The surface this binder covers combines a β-strand, a helix with exposed hydrophobic side chains, and a patch where tryptophan and methionine lie near acidic loops. It belongs to a DUF4314 domain-containing protein from Planctomycetota.

Target sequence: MKTFYVATLARYVLVDAADETEAASLGRDALHALYADLRAKHGRDIPIEMRTVRLATNAEINLLQFHQRMLREDAVLQLKAGDRIRLVRMADDPDPVPVGQRGTVVDIHPHDGWTQVDVDWDSGRSLMLSIPPDEIEIETGEAMEGQQ

The binder is a 77-residue minibinder with a short N-terminal strand and three helices.

Starting sequence: VVVLDLDEMLKSAAKFLFRNGRPALAQRLLDELEVGEEPDPEYMEKLLELMLEAMEVMKEIYREKREERRERRRENR

Predicted starting complex, target first:
């Protein structure tokens, strides 16, 4: 699995794909969606002319990963007491909770540039999360429906 | 499949920078969100470079808060 840069003249997407052919296909679909605003403005179809399909640079991949972290951090602000979570990463701690451990949110404390989440872990520990850099997956009632 | 939306990235970064005492850079990001009817490759390169600059500033902010985060965790262990 590799990350590809797929672009028209003016806009681009990053897509994960096995090879350049798959990247071009996925990227065309994503770029088509990105141009919806211009189609609405002009009242007609704007065909997608891909100019570039290439491997993404390390800088581009890092920027994507940083953006994804920001999206996850924004989602943390919607947590509330009683919500169920699972630990994905806690690398900046000398005795971390194990990856995959589940817990229950006790409280959320926003700070400047980071969010503290107090957790009662199912193991009996009460180690708080620091987001960033810790990562979690939020478990919802829809996780039970996804079992189907 | 991951689709990167540069506009959403610029808005998110600007919000973070406003909250963390970097309003001039945040405003530069918002100002560059205005895209002409037919934007060009030089403009897109400019946006990418500005986002990389913003990313580096945001990393510095995260680093400045590291000791505060670690101290609170020690107190709550």
């Amino acid at each position: 699995m590799k990350t590809f840069y797929v672009a028209t003249l003016a806009r681009y997407v990053l897509v994960d794909a096995a090879d350049e052919t798959e990247a071009a296909s996925l990227g065309r679909d994503a770029l088509h969606a990105l141009y919806a605003d211009l189609r609405a403005k002009h009242g007609r179809d704007i065909p997608i002319e891909m100019r570039t399909v290439r491997l993404a640079t390390n800088a581009e991949i890092n920027l994507l990963q940083f953006h994804q972290r920001m999206l996850r951090e924004d989602a943390v602000l919607q947590l509330k007491a009683g919500d169920r979570i699972r630990l994905v990463r806690m690398a900046d701690d000398p005795d971390p909770v194990p990856v995959g451990q589940r817990g229950t949110v006790v409280d959320i404390h926003p700070h400047d540039g980071w969010t503290q989440v107090d957790v009662d872990w199912d193991s009996g520990r009460s180690l708080m999360l620091s987001i960033p850099p810790d990562e979690i997956e939020i478990e919802t009632g829809e996780a039970m429906e996804g079992q189907q | 499949v991951v689709v990167l939306d540069l506009d959403e990235m610029l808005k998110s970064a600007a919000k973070f920078l406003f909250r963390n005492g970097r309003p001039a850079l945040a405003q530069r990001l918002l100002d560059e969100l205005e895209v002409g009817e037919e934007p060009d490759p030089e403009y897109m390169e400019k946006l990418l470079e500005l986002m990389l600059e913003a990313m580096e500033v945001m990393k510095e902010i995260y680093r400045e808060k590291r000791e505060e985060r670690r101290e609170r965790r020690r107190e709550n262990r």

All structures and binding outcomes here come from computational prediction, and none is an experimental measurement. Each variant is built on the best design so far, and its mutations are carried forward only if it improves on that design.

E37Q/M44F makes no appreciable difference to the prediction. Loop position 37 has no stable contact with either side chain. In helix 3, phenylalanine keeps methionine's packing against target A10 and Y12 and adds R11, but the extra bulk brings no net gain.

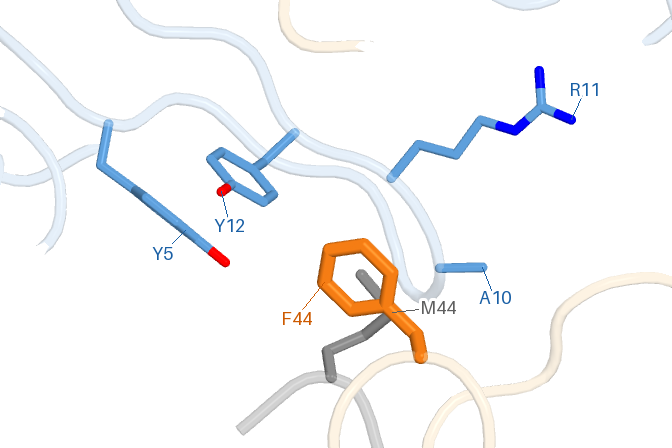
M44F beside target Y5, A10, R11 and Y12, with the old side chain gray, the new one orange and target residues blue. Only one of the repeated predictions is pictured each time, with dashes for its possible hydrogen bonds; a bond that most other predictions lack is treated as absent in the text.

Y43H/M44N is favored by the calculation. H43 only grazes target A10, where tyrosine had no lasting contact. N44 still rests against target Y12 and now hydrogen-bonds to Y5 and the backbone of R11. A small amide plausibly satisfies polar groups that methionine and phenylalanine cannot, although its effect is not separated from that of H43. Both mutations are kept.

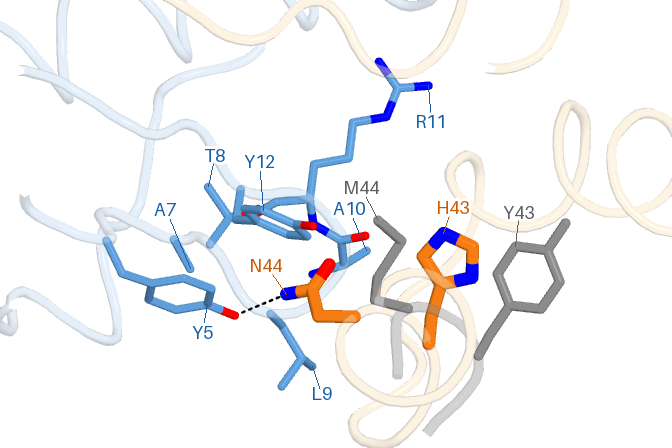
M44N and Y43H with target Y5 and A7 through Y12.

F16Y/G36K is expected to hurt. Either ring at position 16, in helix 1, lies against target G113. In the loop, G36 makes a backbone hydrogen bond to target R11, which lysine merely brushes. Glycine's flexibility may permit that bond, though the new tyrosine hydroxyl could also carry a cost.

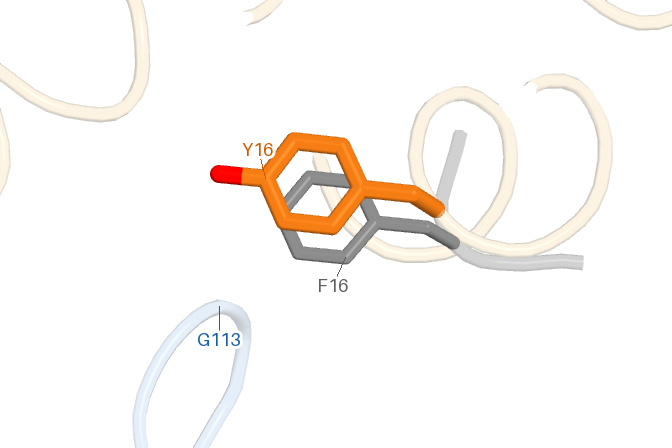
F16Y next to target G113.

The calculation strongly disfavors S12E/R69L. Beforehand, binder S12 in helix 1 hydrogen-bonds to target D74, while binder R69 in helix 3 packs against target W114 and hydrogen-bonds to S130 and the P132 backbone. The variant cannot be placed reliably on the target, so its contacts are unknown. Repulsion between the new glutamate and target D74 is one possible cause.

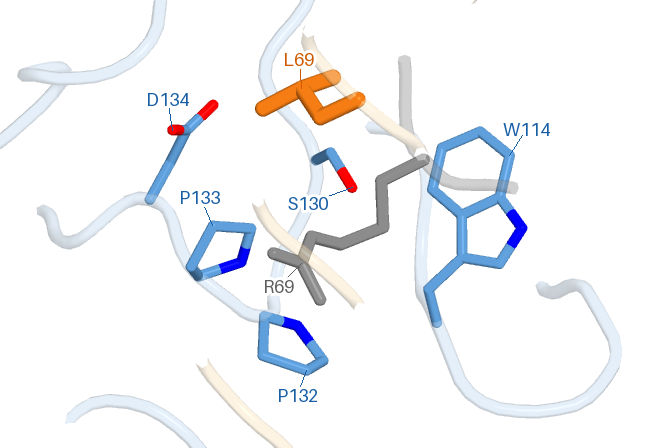
Binder R69L with target W114, S130, P132, P133 and D134.

D5S/Y62R is expected to help. Position 5, in the binder's strand, remains at the margin of the interface. In helix 3, arginine replaces tyrosine's hydrogen bond to target E73 with a salt bridge, keeping contact with P132 but giving up F66. Charge pairing is a reasonable explanation, though removing the aspartate may contribute. Both mutations carry forward.

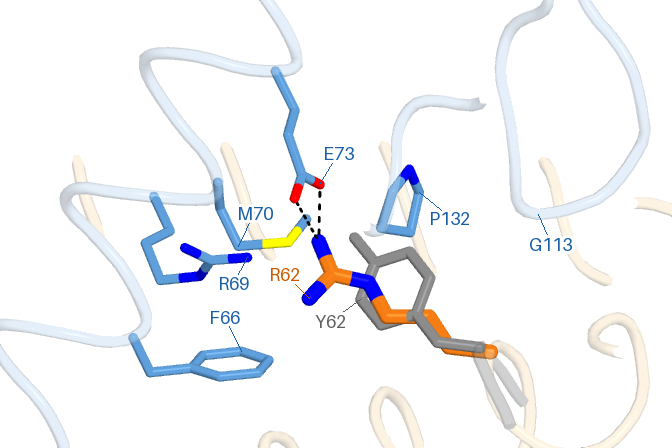
Y62R among target F66, M70, E73 and P132.

N20A/R73Y is expected to hurt badly. Alanine removes a hydrogen bond from helix 1 to the backbone of target G113. Binder R73, late in helix 3, forms salt bridges with target D93 and D134, hydrogen-bonds to the D92 and M128 backbones, and packs against M90 and L127. Tyrosine retains only a glancing contact with D93, suggesting that a neutral ring suits this acidic site poorly.

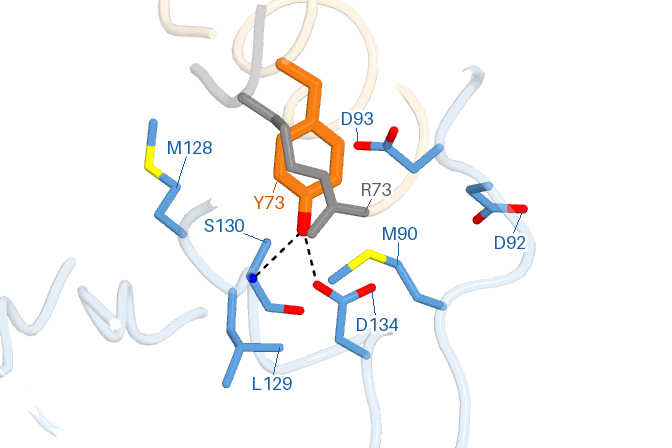
R73Y with target M90, D92, D93, M128 and D134.

S12I/R69A is favored. Binder S12 by now only skims target M70 and D74, whereas isoleucine settles against H67, M70 and L71 on the target helix. A69 gives up arginine's hydrogen bonds but still touches target W114. Those bonds are therefore dispensable in this setting, and the contrast with S12E/R69L suggests that position 12 prefers a hydrophobic side chain to an acidic one. Both mutations are retained.

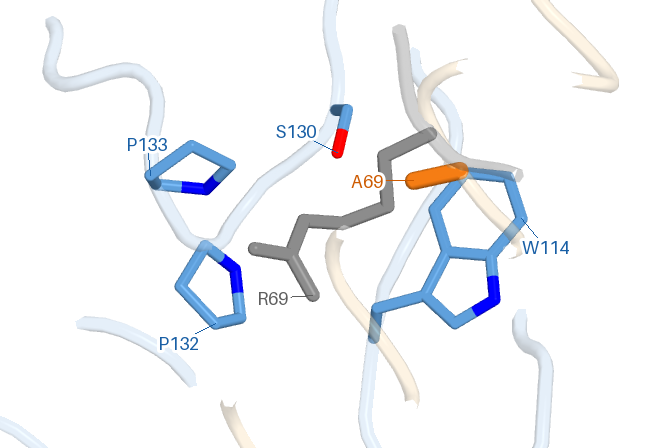
Binder R69A with target W114, S130, P132 and P133.

L6S/A13S, both in helix 1, is expected to help. S6 preserves the packing and backbone pairing with target Y12 and adds a side-chain hydrogen bond to that residue's backbone. S13 turns a faint contact with target H67 into a hydrogen bond. Each small hydroxyl appears to find a polar partner, and this becomes the best design so far.

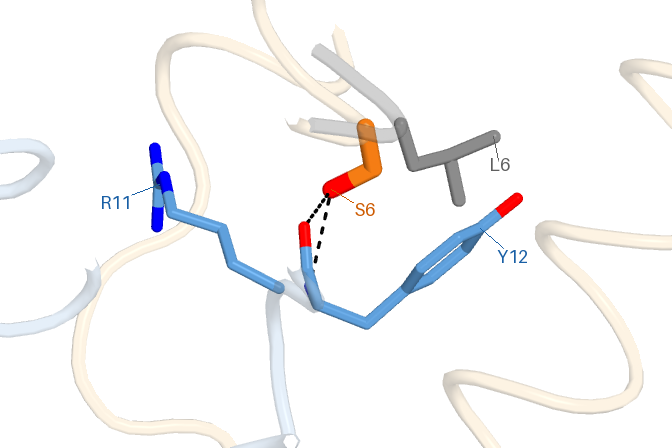
L6S beside target R11 and Y12.

With S5T/E68Q, the prediction is essentially unchanged. Threonine shifts the strand's contact from target L34 to V13, while glutamine in helix 3 leaves target W114 and just reaches D112. Neither original contact seems decisive.

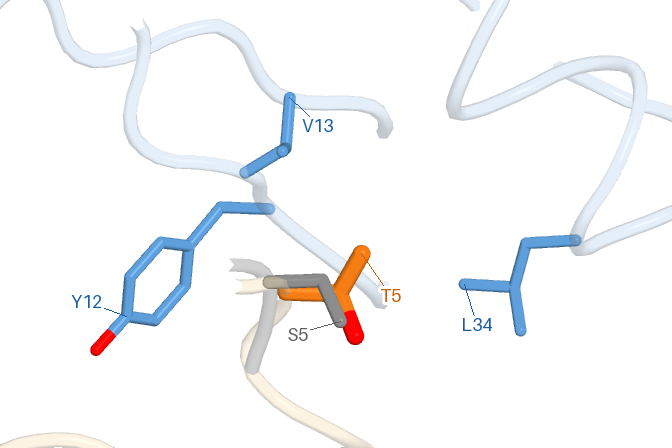
S5T with target Y12, V13 and L34.

F18K/E37D is neither favored nor disfavored. Position 18 in helix 1 makes no persistent contact before or after. The shorter aspartate loses target I46, while nearby binder V35 picks it up, perhaps compensating.

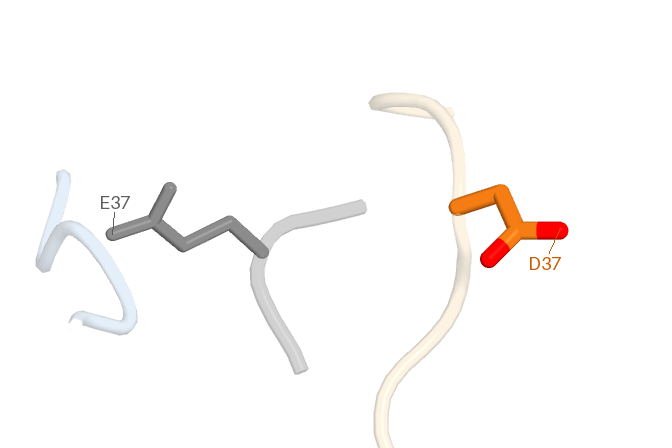
E37D with the old binder overlaid on the new pose and no target residue near enough to draw.

E37D/E68M also comes out level. The binder's loop residue again lets go of target I46, and methionine fails to keep glutamate's contact with target W114. Both glutamates look peripheral to the interface.

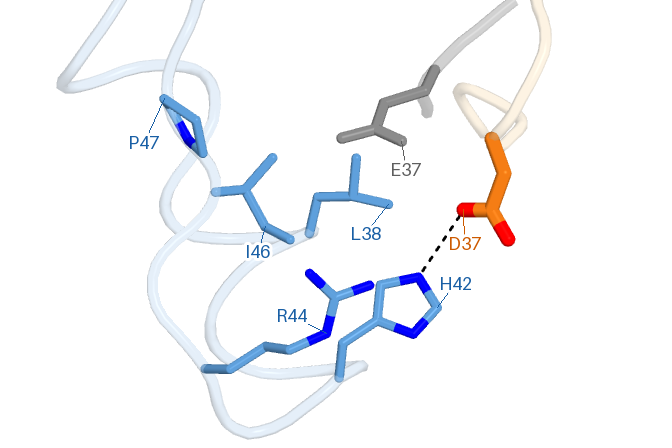
E37D with target L38, H42, R44, I46 and P47.

G36I/E37L is expected neither to help nor to hurt. Where glycine made only light contacts, I36 packs against target H42 and I46, and position 37 moves from target I46 to R44. Added hydrophobic contact from this loop apparently earns little.

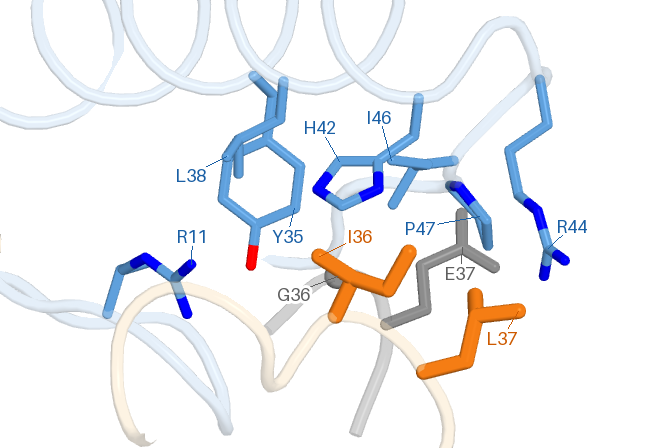
G36I and E37L near target R11, H42, R44 and I46.

M55L/R73Y is disfavored by the calculation. Leucine in helix 3 covers target L63 and F66, as methionine does. Tyrosine holds on to target M128 but loses arginine's salt bridges and its hydrogen bonds to the target backbone, making it the likelier source of the penalty.

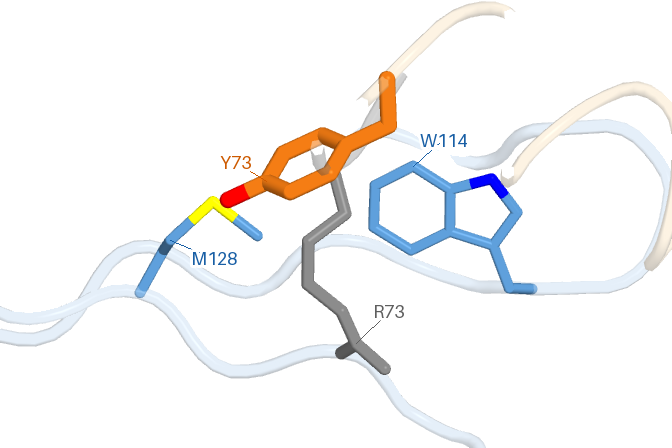
R73Y with target W114 and M128, the old binder overlaid on the new pose.

D7Q/M9L, in helix 1, leaves the prediction about where it was. Glutamine stays against target R11 and L34 without aspartate's salt bridge to R11. Leucine keeps target Y12 and H67 but loses L63. The remaining contacts seem sufficient.

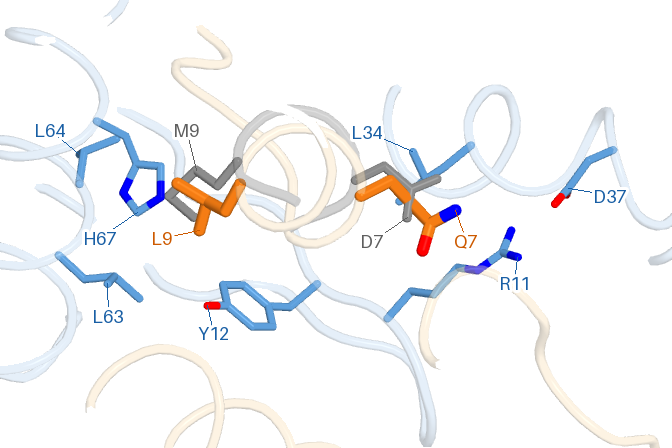
M9L and D7Q with target R11, Y12, L34, L63 and H67.

The calculation is indifferent to E37G/E38F. Glycine loosens the loop's contact with target I46, while position 38, previously unengaged, lays its new ring against target L9, P47 and E49. The contacts do not explain why this added packing goes unrewarded.

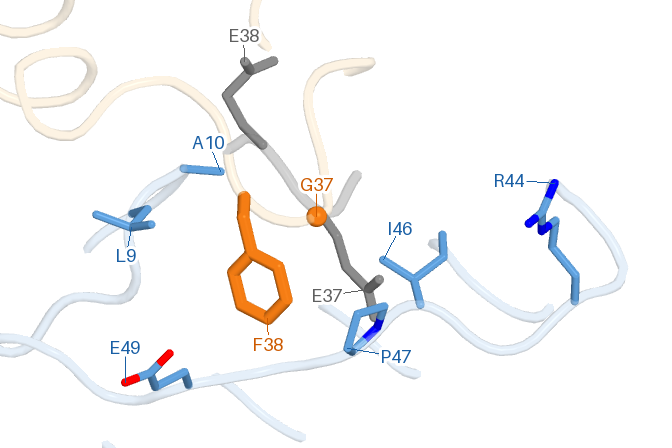
E38F and E37G near target L9, I46, P47 and E49.

M55L/R72P has no clear computed effect. L55 again preserves packing with target L63 and F66. Arginine at 72 lies against target W114 and M128, whereas proline scarcely reaches M128. Proline usually disrupts helices, but may be tolerated this near the end of helix 3. The result also supports R73Y as the costly half of M55L/R73Y.

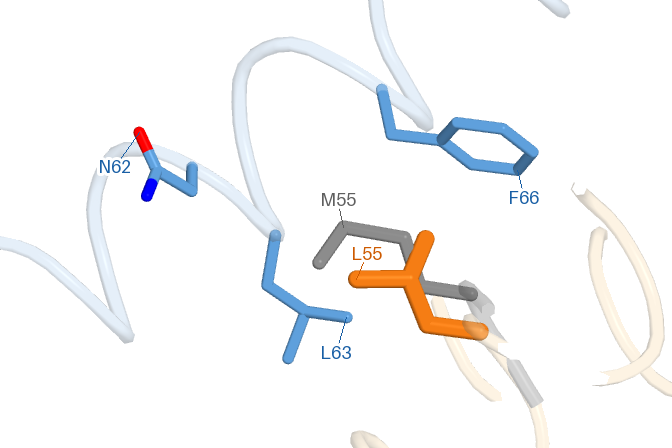
M55L with target N62, L63 and F66.

P39Y/L52R is neutral in the calculation. Either residue at loop position 39 only brushes target L9. In helix 3, arginine trades leucine's packing against target L63 for slight contact with A59 and L63. New hydrogen bonds elsewhere, including those from binder E37 to target T8 and L9, may offset the loss.

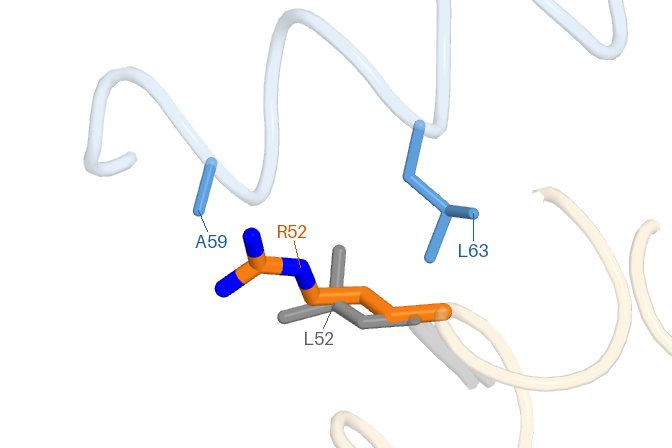
L52R beside target A59 and L63.

The best design overall is the one produced by L6S/A13S, carrying D5S/L6S/S12I/A13S/Y43H/M44N/Y62R/R69A. The calculation favors it over the start by a large margin and models its interface with confidence.

Final sequence: VVVLSSDEMLKISAKFLFRNGRPALAQRLLDELEVGEEPDPEHNEKLLELMLEAMEVMKEIRREKREEARERRRENR

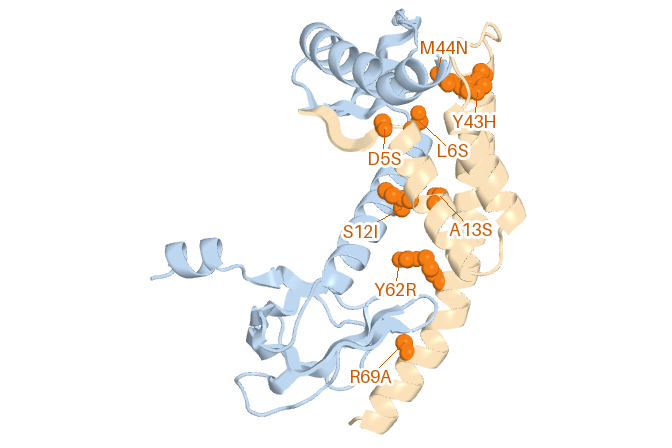
The final complex, with the target pale blue, the binder pale orange and side chains that differ from the start as orange spheres.

The predictions favor a binder whose N-terminal residues pair backbone to backbone with target Y12, L14 and D16, and whose hydrophobic side chains at 4, 9, 12, 55 and 58 cover the target helix from L63 to L71. Around this core, they favor small polar residues with a hydrogen-bond partner: serine at 6 for the target Y12 backbone, serine at 13 for target H67, and asparagine at 44, which in the final model reaches the target T8 backbone. Arginine suits position 62, opposite target E73, and especially position 73, between target D93 and D134. Because the mutations come in pairs, these individual preferences remain inferences.

The predictions argue against tyrosine at 73 and, less certainly, an acid at 12, as well as the pair F16Y/G36K. They show no gain from extra hydrophobic bulk in the binder's loop at 36 to 39.